The starting design is a 121-residue nanobody that sits against a MoaD/ThiS family protein from Nitrospira, gripping it with CDR2, CDR3 and part of the framework.

Target sequence: MVTIELLGQLQTVDGERDVAVELTAPVSVRQVIQRQGIQLRHLLQLIREKKVLVTINKKIASDDSLVHDGDAIRLVGHDGFGGSGLGPTHS

Starting nanobody: EVQLVESGGGLVQAGGSLRLSCAASGRDESNVIRGWFRQAPGKERTFVARIRWRDSSPYYADSVKGRFTISRDNAKNTVYLQMNSLKPEDTAIYYCAARTLNPKGWLYLYWGQGTQVTVSS

In silico complex, binder last:
Amino acid sequence: MVTIELLGQLQTVDGERDVAVELTAPVSVRQVIQRQGIQLRHLLQLIREKKVLVTINKKIASDDSLVHDGDAIRLVGHDGFGGSGLGPTHS
Amino acid sequence: EVQLVESGGGLVQAGGSLRLSCAASGRDESNVIRGWFRQAPGKERTFVARIRWRDSSPYYADSVKGRFTISRDNAKNTVYLQMNSLKPEDTAIYYCAARTLNPKGWLYLYWGQGTQVTVSS
């Protein structure tokens, strides 16, 4: 199992912040995100814009870093808050 | 496998209402999340609403919040989308979808065939 935790106002499109997924072979963080499809597609753009900090097992990593079974991924948005408390209403 | 079947789509004037239904058959996945997505012509499929089966906790896209209500009937394994105050921009094919909370994670793996909703101005 690989765990993914979303922080700093990051959420899936349907409002979730963590989930466990199965991994059968090592792949990059970007590929793990891509495999979540519509749920996380919006994060790919934020990563290109350098708005997401990636950690694996509490150590700084990148979207190119390999993920192995048992890894814990955290994706942190720029404001560092893990809730919807700031709201998405800025233009 | 689970099969999802939508119904209740149609033509309605702006300001009107429709209720969509999504019945599920096949394997019982009572701890799943059931939701609605929609796809306007030439656009990507986008999230509308979902309900968490365990506690009936709803979640809505900002564009429909306050106008649409998602609900469920536990005994019939059916999810409803009550759509009020409809606007022309709500015109789309509406898809029922389902996902689990366990090893398959956040993936909506089960999709219905869609039901057309057309809102005329």

Every complex described here is a computed model, and every binding outcome is a prediction rather than a measurement. Numbering runs sequentially along each chain, not by an antibody scheme.

Much of the binder gathers around the target loop from Gln11 to Glu16. Binder Phe47, Arg50, Tyr59, Arg99 and Tyr108 all meet target Asp14, while Arg52 and Arg99 form salt bridges with target Glu16. In CDR3, Trp106 lies against a largely hydrophobic patch, and Leu107 rests on target Gln36. From the framework, Phe37 touches target Ile38 and Glu44 pairs with target Arg41. Each candidate is compared with the parent sequence, meaning the best design so far.

## Candidate 1: Arg99→Tyr

The Arg99→Tyr variant is predicted to lose much of its affinity for the target. In the parent sequence, this CDR3 arginine forms salt bridges with target Asp14 and Glu16. Tyrosine brings no positive charge to those carboxylates, which may be why the variant finds no reliable pose.

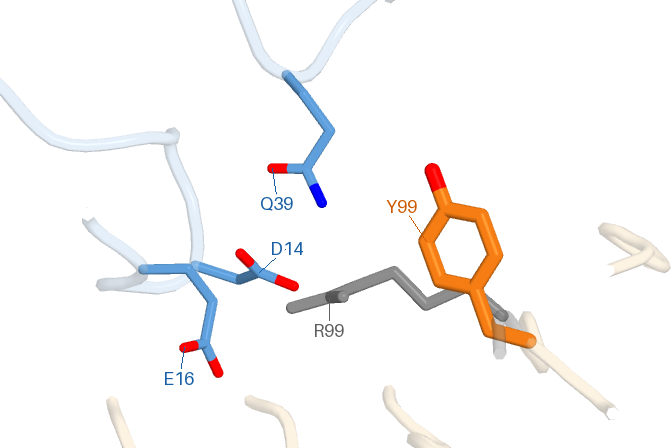
Arg99→Tyr laid onto the parent pose, with the old side chain gray, the new one orange, and target Asp14, Glu16 and Gln39 blue. In every panel, a dashed line is a polar contact in that particular model; the text follows the consensus of the predictions, so the two can differ.

## Candidate 2: Trp106→Ala

Against the parent sequence, Trp106→Ala is computed to be far better. The tryptophan contacts target Ile4, Leu6, Thr12, Asp18, Val19, Gln39 and Leu40, and hydrogen-bonds to the Asp18 backbone. Alanine keeps only the packing against Val19 and Gln39, but its backbone now bonds to target Gln36 as well as Gln39. Elsewhere, binder Ile33 reaches target Glu16, while Arg99 loses its bridge to that residue.

Removing the bulky indole may let CDR3 settle more comfortably, despite the lost packing. This variant becomes the parent sequence.

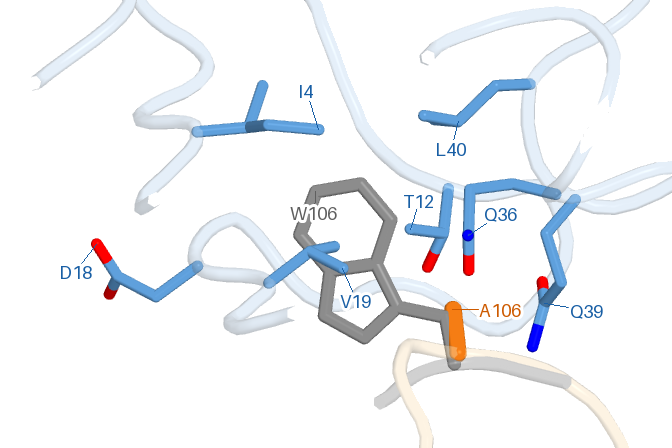
Trp106→Ala beside target Ile4, Thr12, Asp18, Val19, Gln36, Gln39 and Leu40.

## Candidate 3: Arg52→Met

The expected effect of Arg52→Met is much weaker binding. The salt bridge from this CDR2 position to target Glu16 gives way to a glancing contact, and binder Ile33 also loses touch with Glu16. Methionine is long and flexible like arginine, so the missing charged tip is the probable cause.

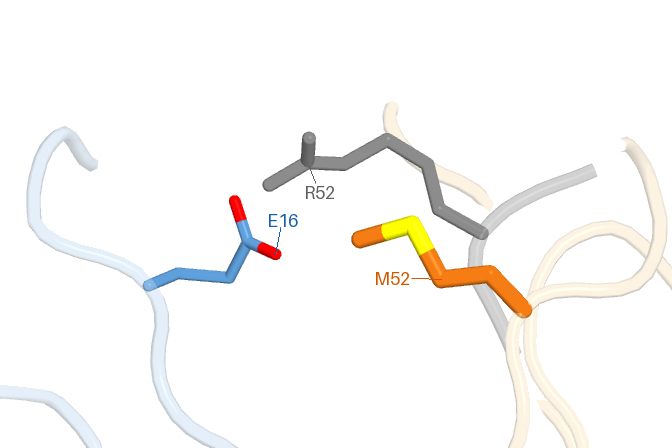
Arg52→Met beside target Glu16.

## Candidate 4: Tyr59→Ser

The Tyr59→Ser variant suffers a large drop in predicted affinity. This CDR2 tyrosine hydrogen-bonds to target Gln11 and lies across Asp14 and Gly15. Serine retains a hydroxyl but is probably too short for either job, and no convincing complex emerges.

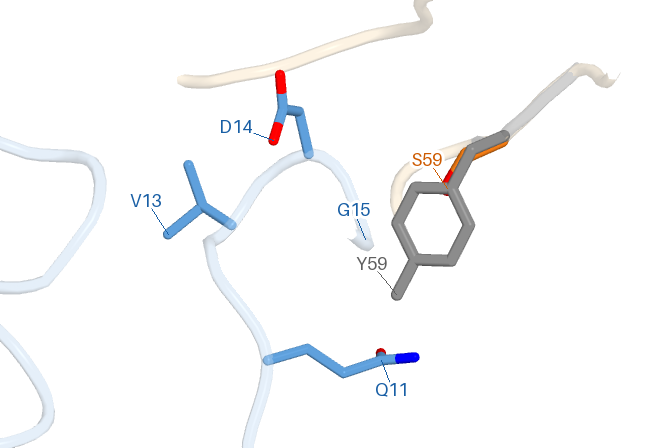
Tyr59→Ser laid onto the parent pose, with target Gln11, Val13, Asp14 and Gly15.

## Candidate 5: Arg99→His

Compared with the parent sequence, Arg99→His is predicted to be far worse. Arg99 now bridges only to target Asp14, yet replacing it still leaves the binder's placement uncertain. Histidine is shorter and mostly uncharged at neutral pH, so it seems a poor substitute.

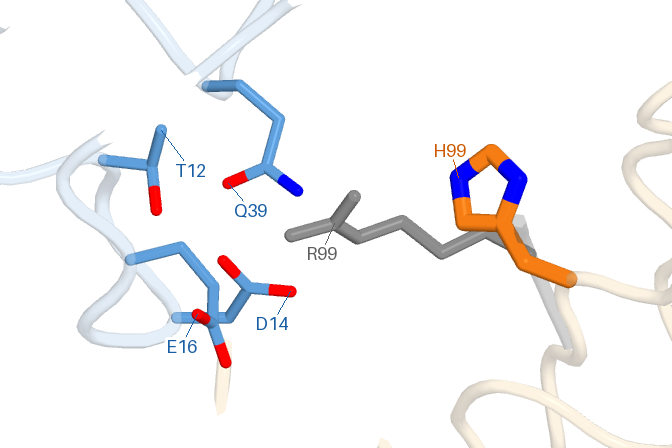
Arg99→His laid onto the parent pose, with target Thr12, Asp14, Glu16 and Gln39.

## Candidate 6: Gly105→Leu

The likely effect of Gly105→Leu is that modelled binding weakens. This CDR3 glycine makes a main-chain hydrogen bond with Ala20, on a target strand. Leucine instead leans on target Met1 and Ala20, and the bond passes to binder Lys104. Binder Ala106 loses its bond to target Gln36, and Ile33 leaves target Glu16. Making room for a side chain appears to rearrange the loop at a net cost.

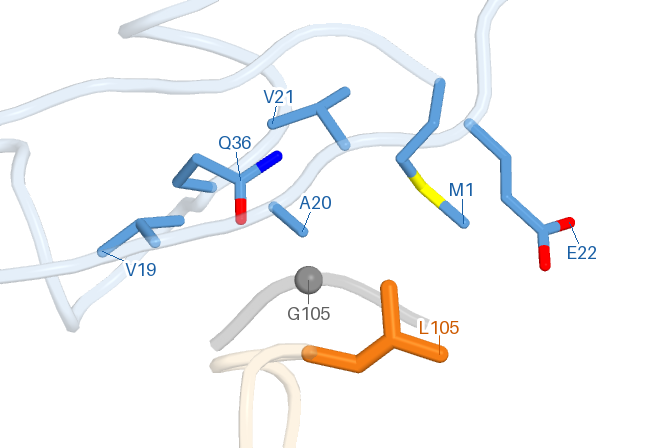
Gly105→Leu beside target Met1, Val19, Ala20, Val21, Glu22 and Gln36.

## Candidate 7: Leu107→Glu

The Leu107→Glu variant is expected to lose affinity. Leucine packs against Gln36 on a target helix, whereas glutamate only grazes Arg35 and Gln36. No salt bridge forms despite the nearby arginine, so CDR3 apparently gives up useful packing for little return.

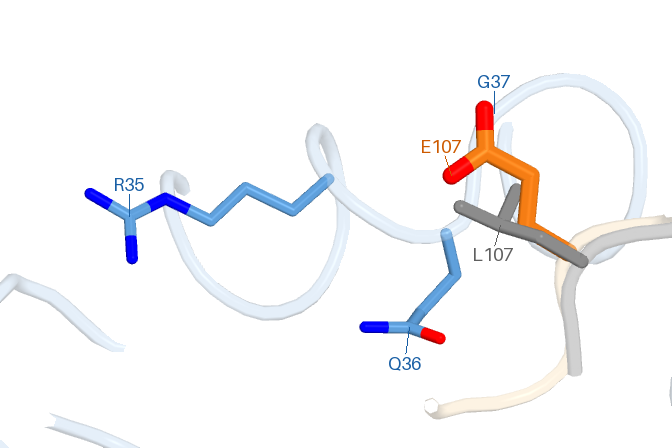
Leu107→Glu beside target Arg35, Gln36 and Gly37.

## Candidate 8: Leu101→Asn

Set against the parent sequence, Leu101→Asn is computed to be roughly equivalent. Neither residue makes lasting contact with the target, which plausibly explains why this CDR3 position tolerates a polar replacement. The parent sequence keeps its leucine.

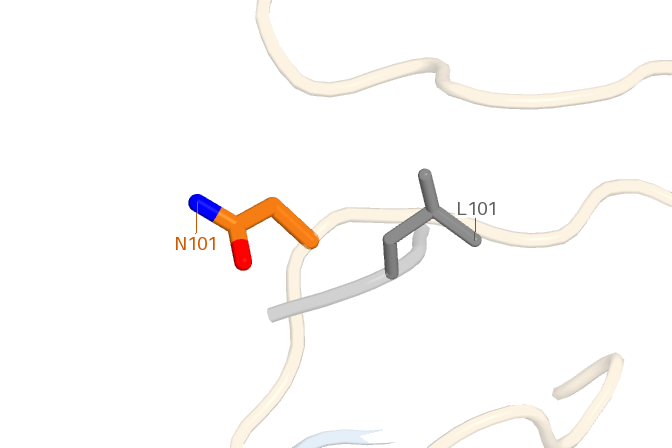
Leu101→Asn with the old binder laid onto the new pose and no target residue close enough to draw.

## Candidate 9: Ala106→Leu

The predicted effect of Ala106→Leu is weaker binding. Leucine touches the same target residues, Val19 and Gln39, but loses the backbone bond to Gln36. At target Glu16, binder Arg99 regains its salt bridge and Ile33 drops away. This echoes the arrangement with tryptophan, suggesting that bulk here holds the loop in a less favorable position.

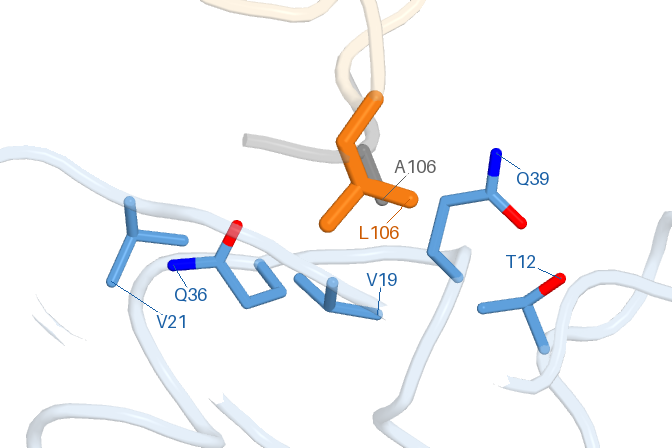
Ala106→Leu beside target Thr12, Val19, Val21, Gln36 and Gln39.

## Candidate 10: Ile33→Leu

The Ile33→Leu variant is predicted to lose a great deal of affinity. Both versions of this CDR1 residue pack against target Glu16, so the contacts alone do not explain the loss. The binder's pose does shift, hinting that isoleucine's branching close to the backbone helps set how it sits.

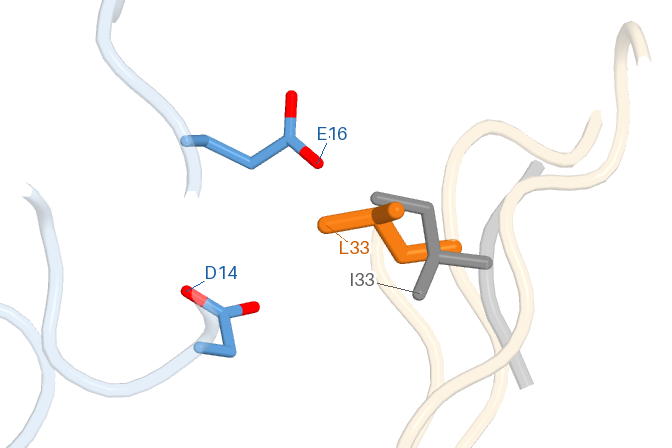
Ile33→Leu beside target Asp14 and Glu16.

## Candidate 11: Tyr108→His

Relative to the parent sequence, Tyr108→His is modelled as far worse. This CDR3 tyrosine hydrogen-bonds to target Asp14 and packs against Asp14 and Gln39. With histidine there is no dependable pose, perhaps because the smaller ring cannot place a donor as far out as the tyrosine hydroxyl.

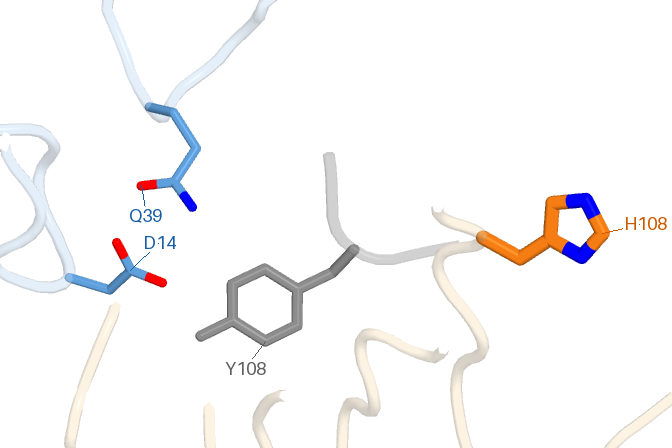
Tyr108→His laid onto the parent pose, with target Asp14 and Gln39.

## Candidate 12: Tyr59→Asn

The expected result of Tyr59→Asn is that binding gets much weaker. The variant cannot be placed with confidence. Asparagine can form hydrogen bonds, but like serine it presumably lacks both the reach to target Gln11 and a broad face to cover Asp14 and Gly15.

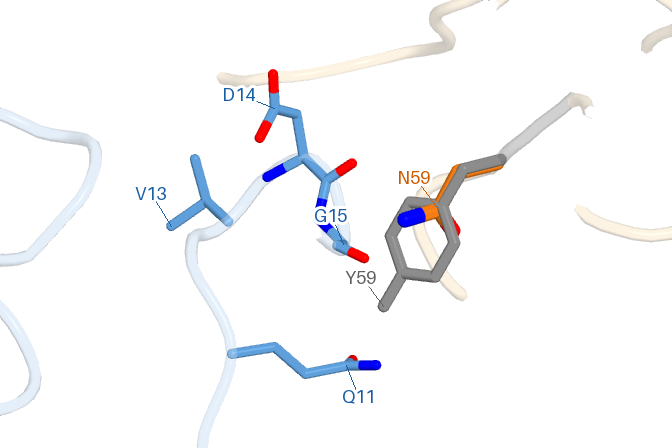
Tyr59→Asn laid onto the parent pose, with target Gln11, Val13, Asp14 and Gly15.

## Candidate 13: Arg99→Ser

The Arg99→Ser variant shows a steep fall in computed affinity. Serine cannot replace the salt bridge to target Asp14, and the binding mode is left unresolved. Since a small residue also fares badly, crowding alone is unlikely to explain the earlier losses here.

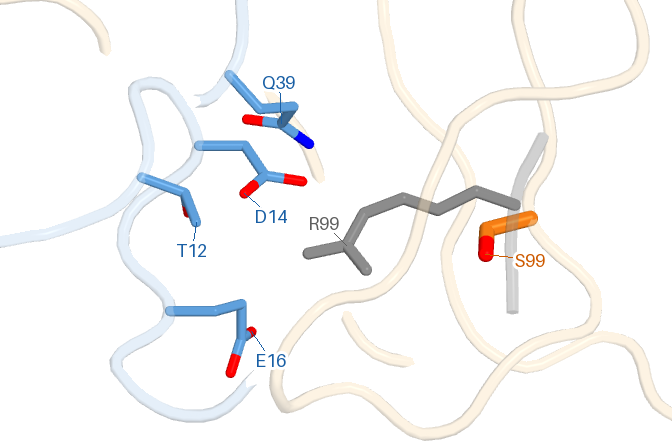
Arg99→Ser laid onto the parent pose, with target Thr12, Asp14, Glu16 and Gln39.

## Candidate 14: Arg99→Phe

Next to the parent sequence, Arg99→Phe is predicted to be far worse. Phenylalanine offers target Asp14 neither charge nor a side-chain hydrogen bond, and again no trustworthy pose appears. What all the replacements at this position lack is a long, positively charged side chain, making that the likeliest requirement.

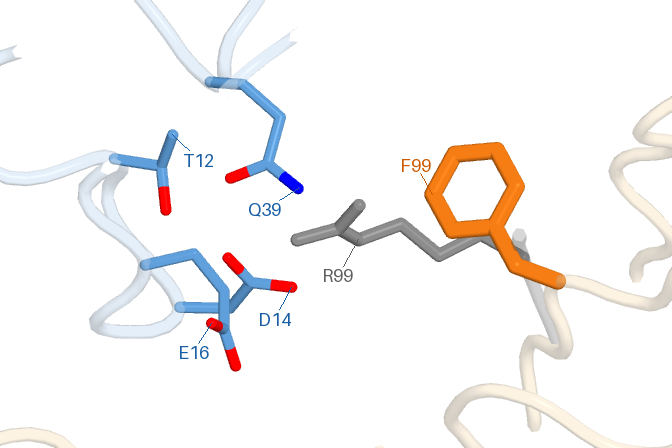
Arg99→Phe laid onto the parent pose, with target Thr12, Asp14, Glu16 and Gln39.

## Candidate 15: Tyr108→Asp

The likely consequence of Tyr108→Asp is much weaker predicted binding. The edit removes the ring that meets target Asp14 and Gln39, along with the hydrogen bond to Asp14, and no clear pose results. Repulsion between carboxylates may contribute, although the histidine variant suggests that losing tyrosine is damaging enough.

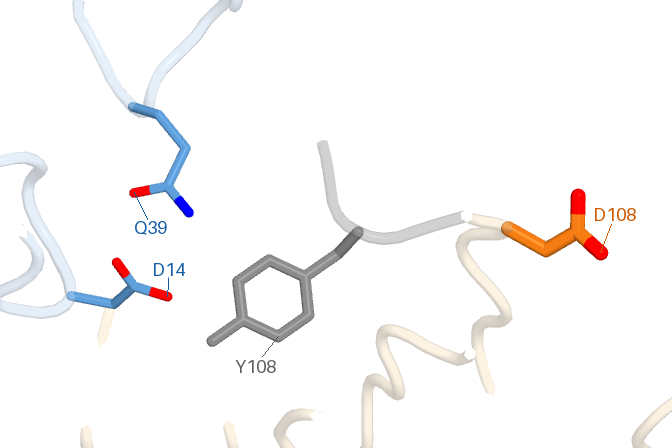
Tyr108→Asp laid onto the parent pose, with target Asp14 and Gln39.

## Candidate 16: Pro103→Leu

The Pro103→Leu variant is predicted to gain affinity. Proline at this CDR3 position simply rests against target Glu22. Leucine keeps that contact, reaches target Met1 and adds a main-chain hydrogen bond with Glu22. Proline has no amide hydrogen and restricts the backbone, so the gain may come from freeing the main chain to bond, from the added packing, or from both. The edit is carried forward.

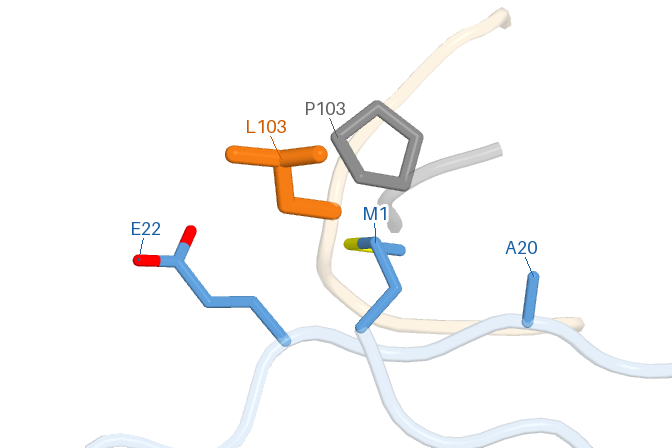
Pro103→Leu beside target Met1, Ala20 and Glu22.

## The final design and what the target asks for

The best design carries Trp106→Ala and Pro103→Leu. It is predicted to bind far better than the starting nanobody, with moderate confidence in the modelled interface.

Final sequence: EVQLVESGGGLVQAGGSLRLSCAASGRDESNVIRGWFRQAPGKERTFVARIRWRDSSPYYADSVKGRFTISRDNAKNTVYLQMNSLKPEDTAIYYCAARTLNLKGALYLYWGQGTQVTVSS

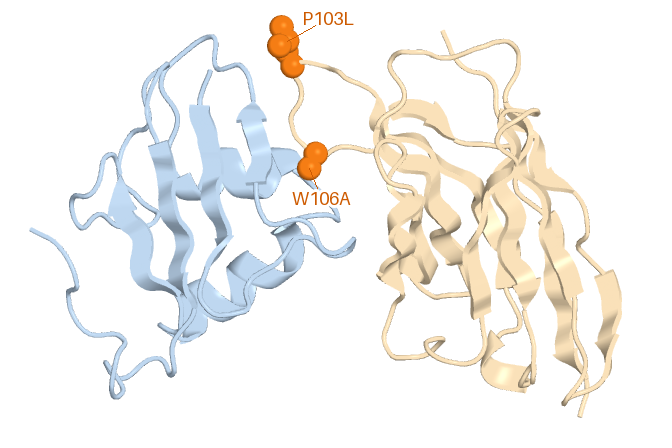
The whole final complex, with the target pale blue, the binder pale orange, and the side chains of binder Leu103 and Ala106 as orange spheres.

Above all, the predictions favor a binder that surrounds the target's acidic loop with arginines and tyrosines. Binder Arg99 pairs with target Asp14 and Arg52 with Glu16, while Tyr59 and Tyr108 combine ring packing with hydrogen bonds to target Gln11 and Asp14, respectively. Every replacement tried at these positions carries a large predicted cost, as does exchanging binder Ile33 for leucine. Binder Phe37, Glu44, Phe47 and Arg50 also contact the target, but their importance is untested.

Along the target's strand and helix, the models favor a CDR3 whose backbone is free to hydrogen-bond, with leucine at 103, glycine at 105 and a small alanine at 106, followed by leucine at 107 to pack against target Gln36. They argue against proline at 103, bulk at 105 or 106, glutamate at 107, and giving up the charges or tyrosine rings that face the acidic loop.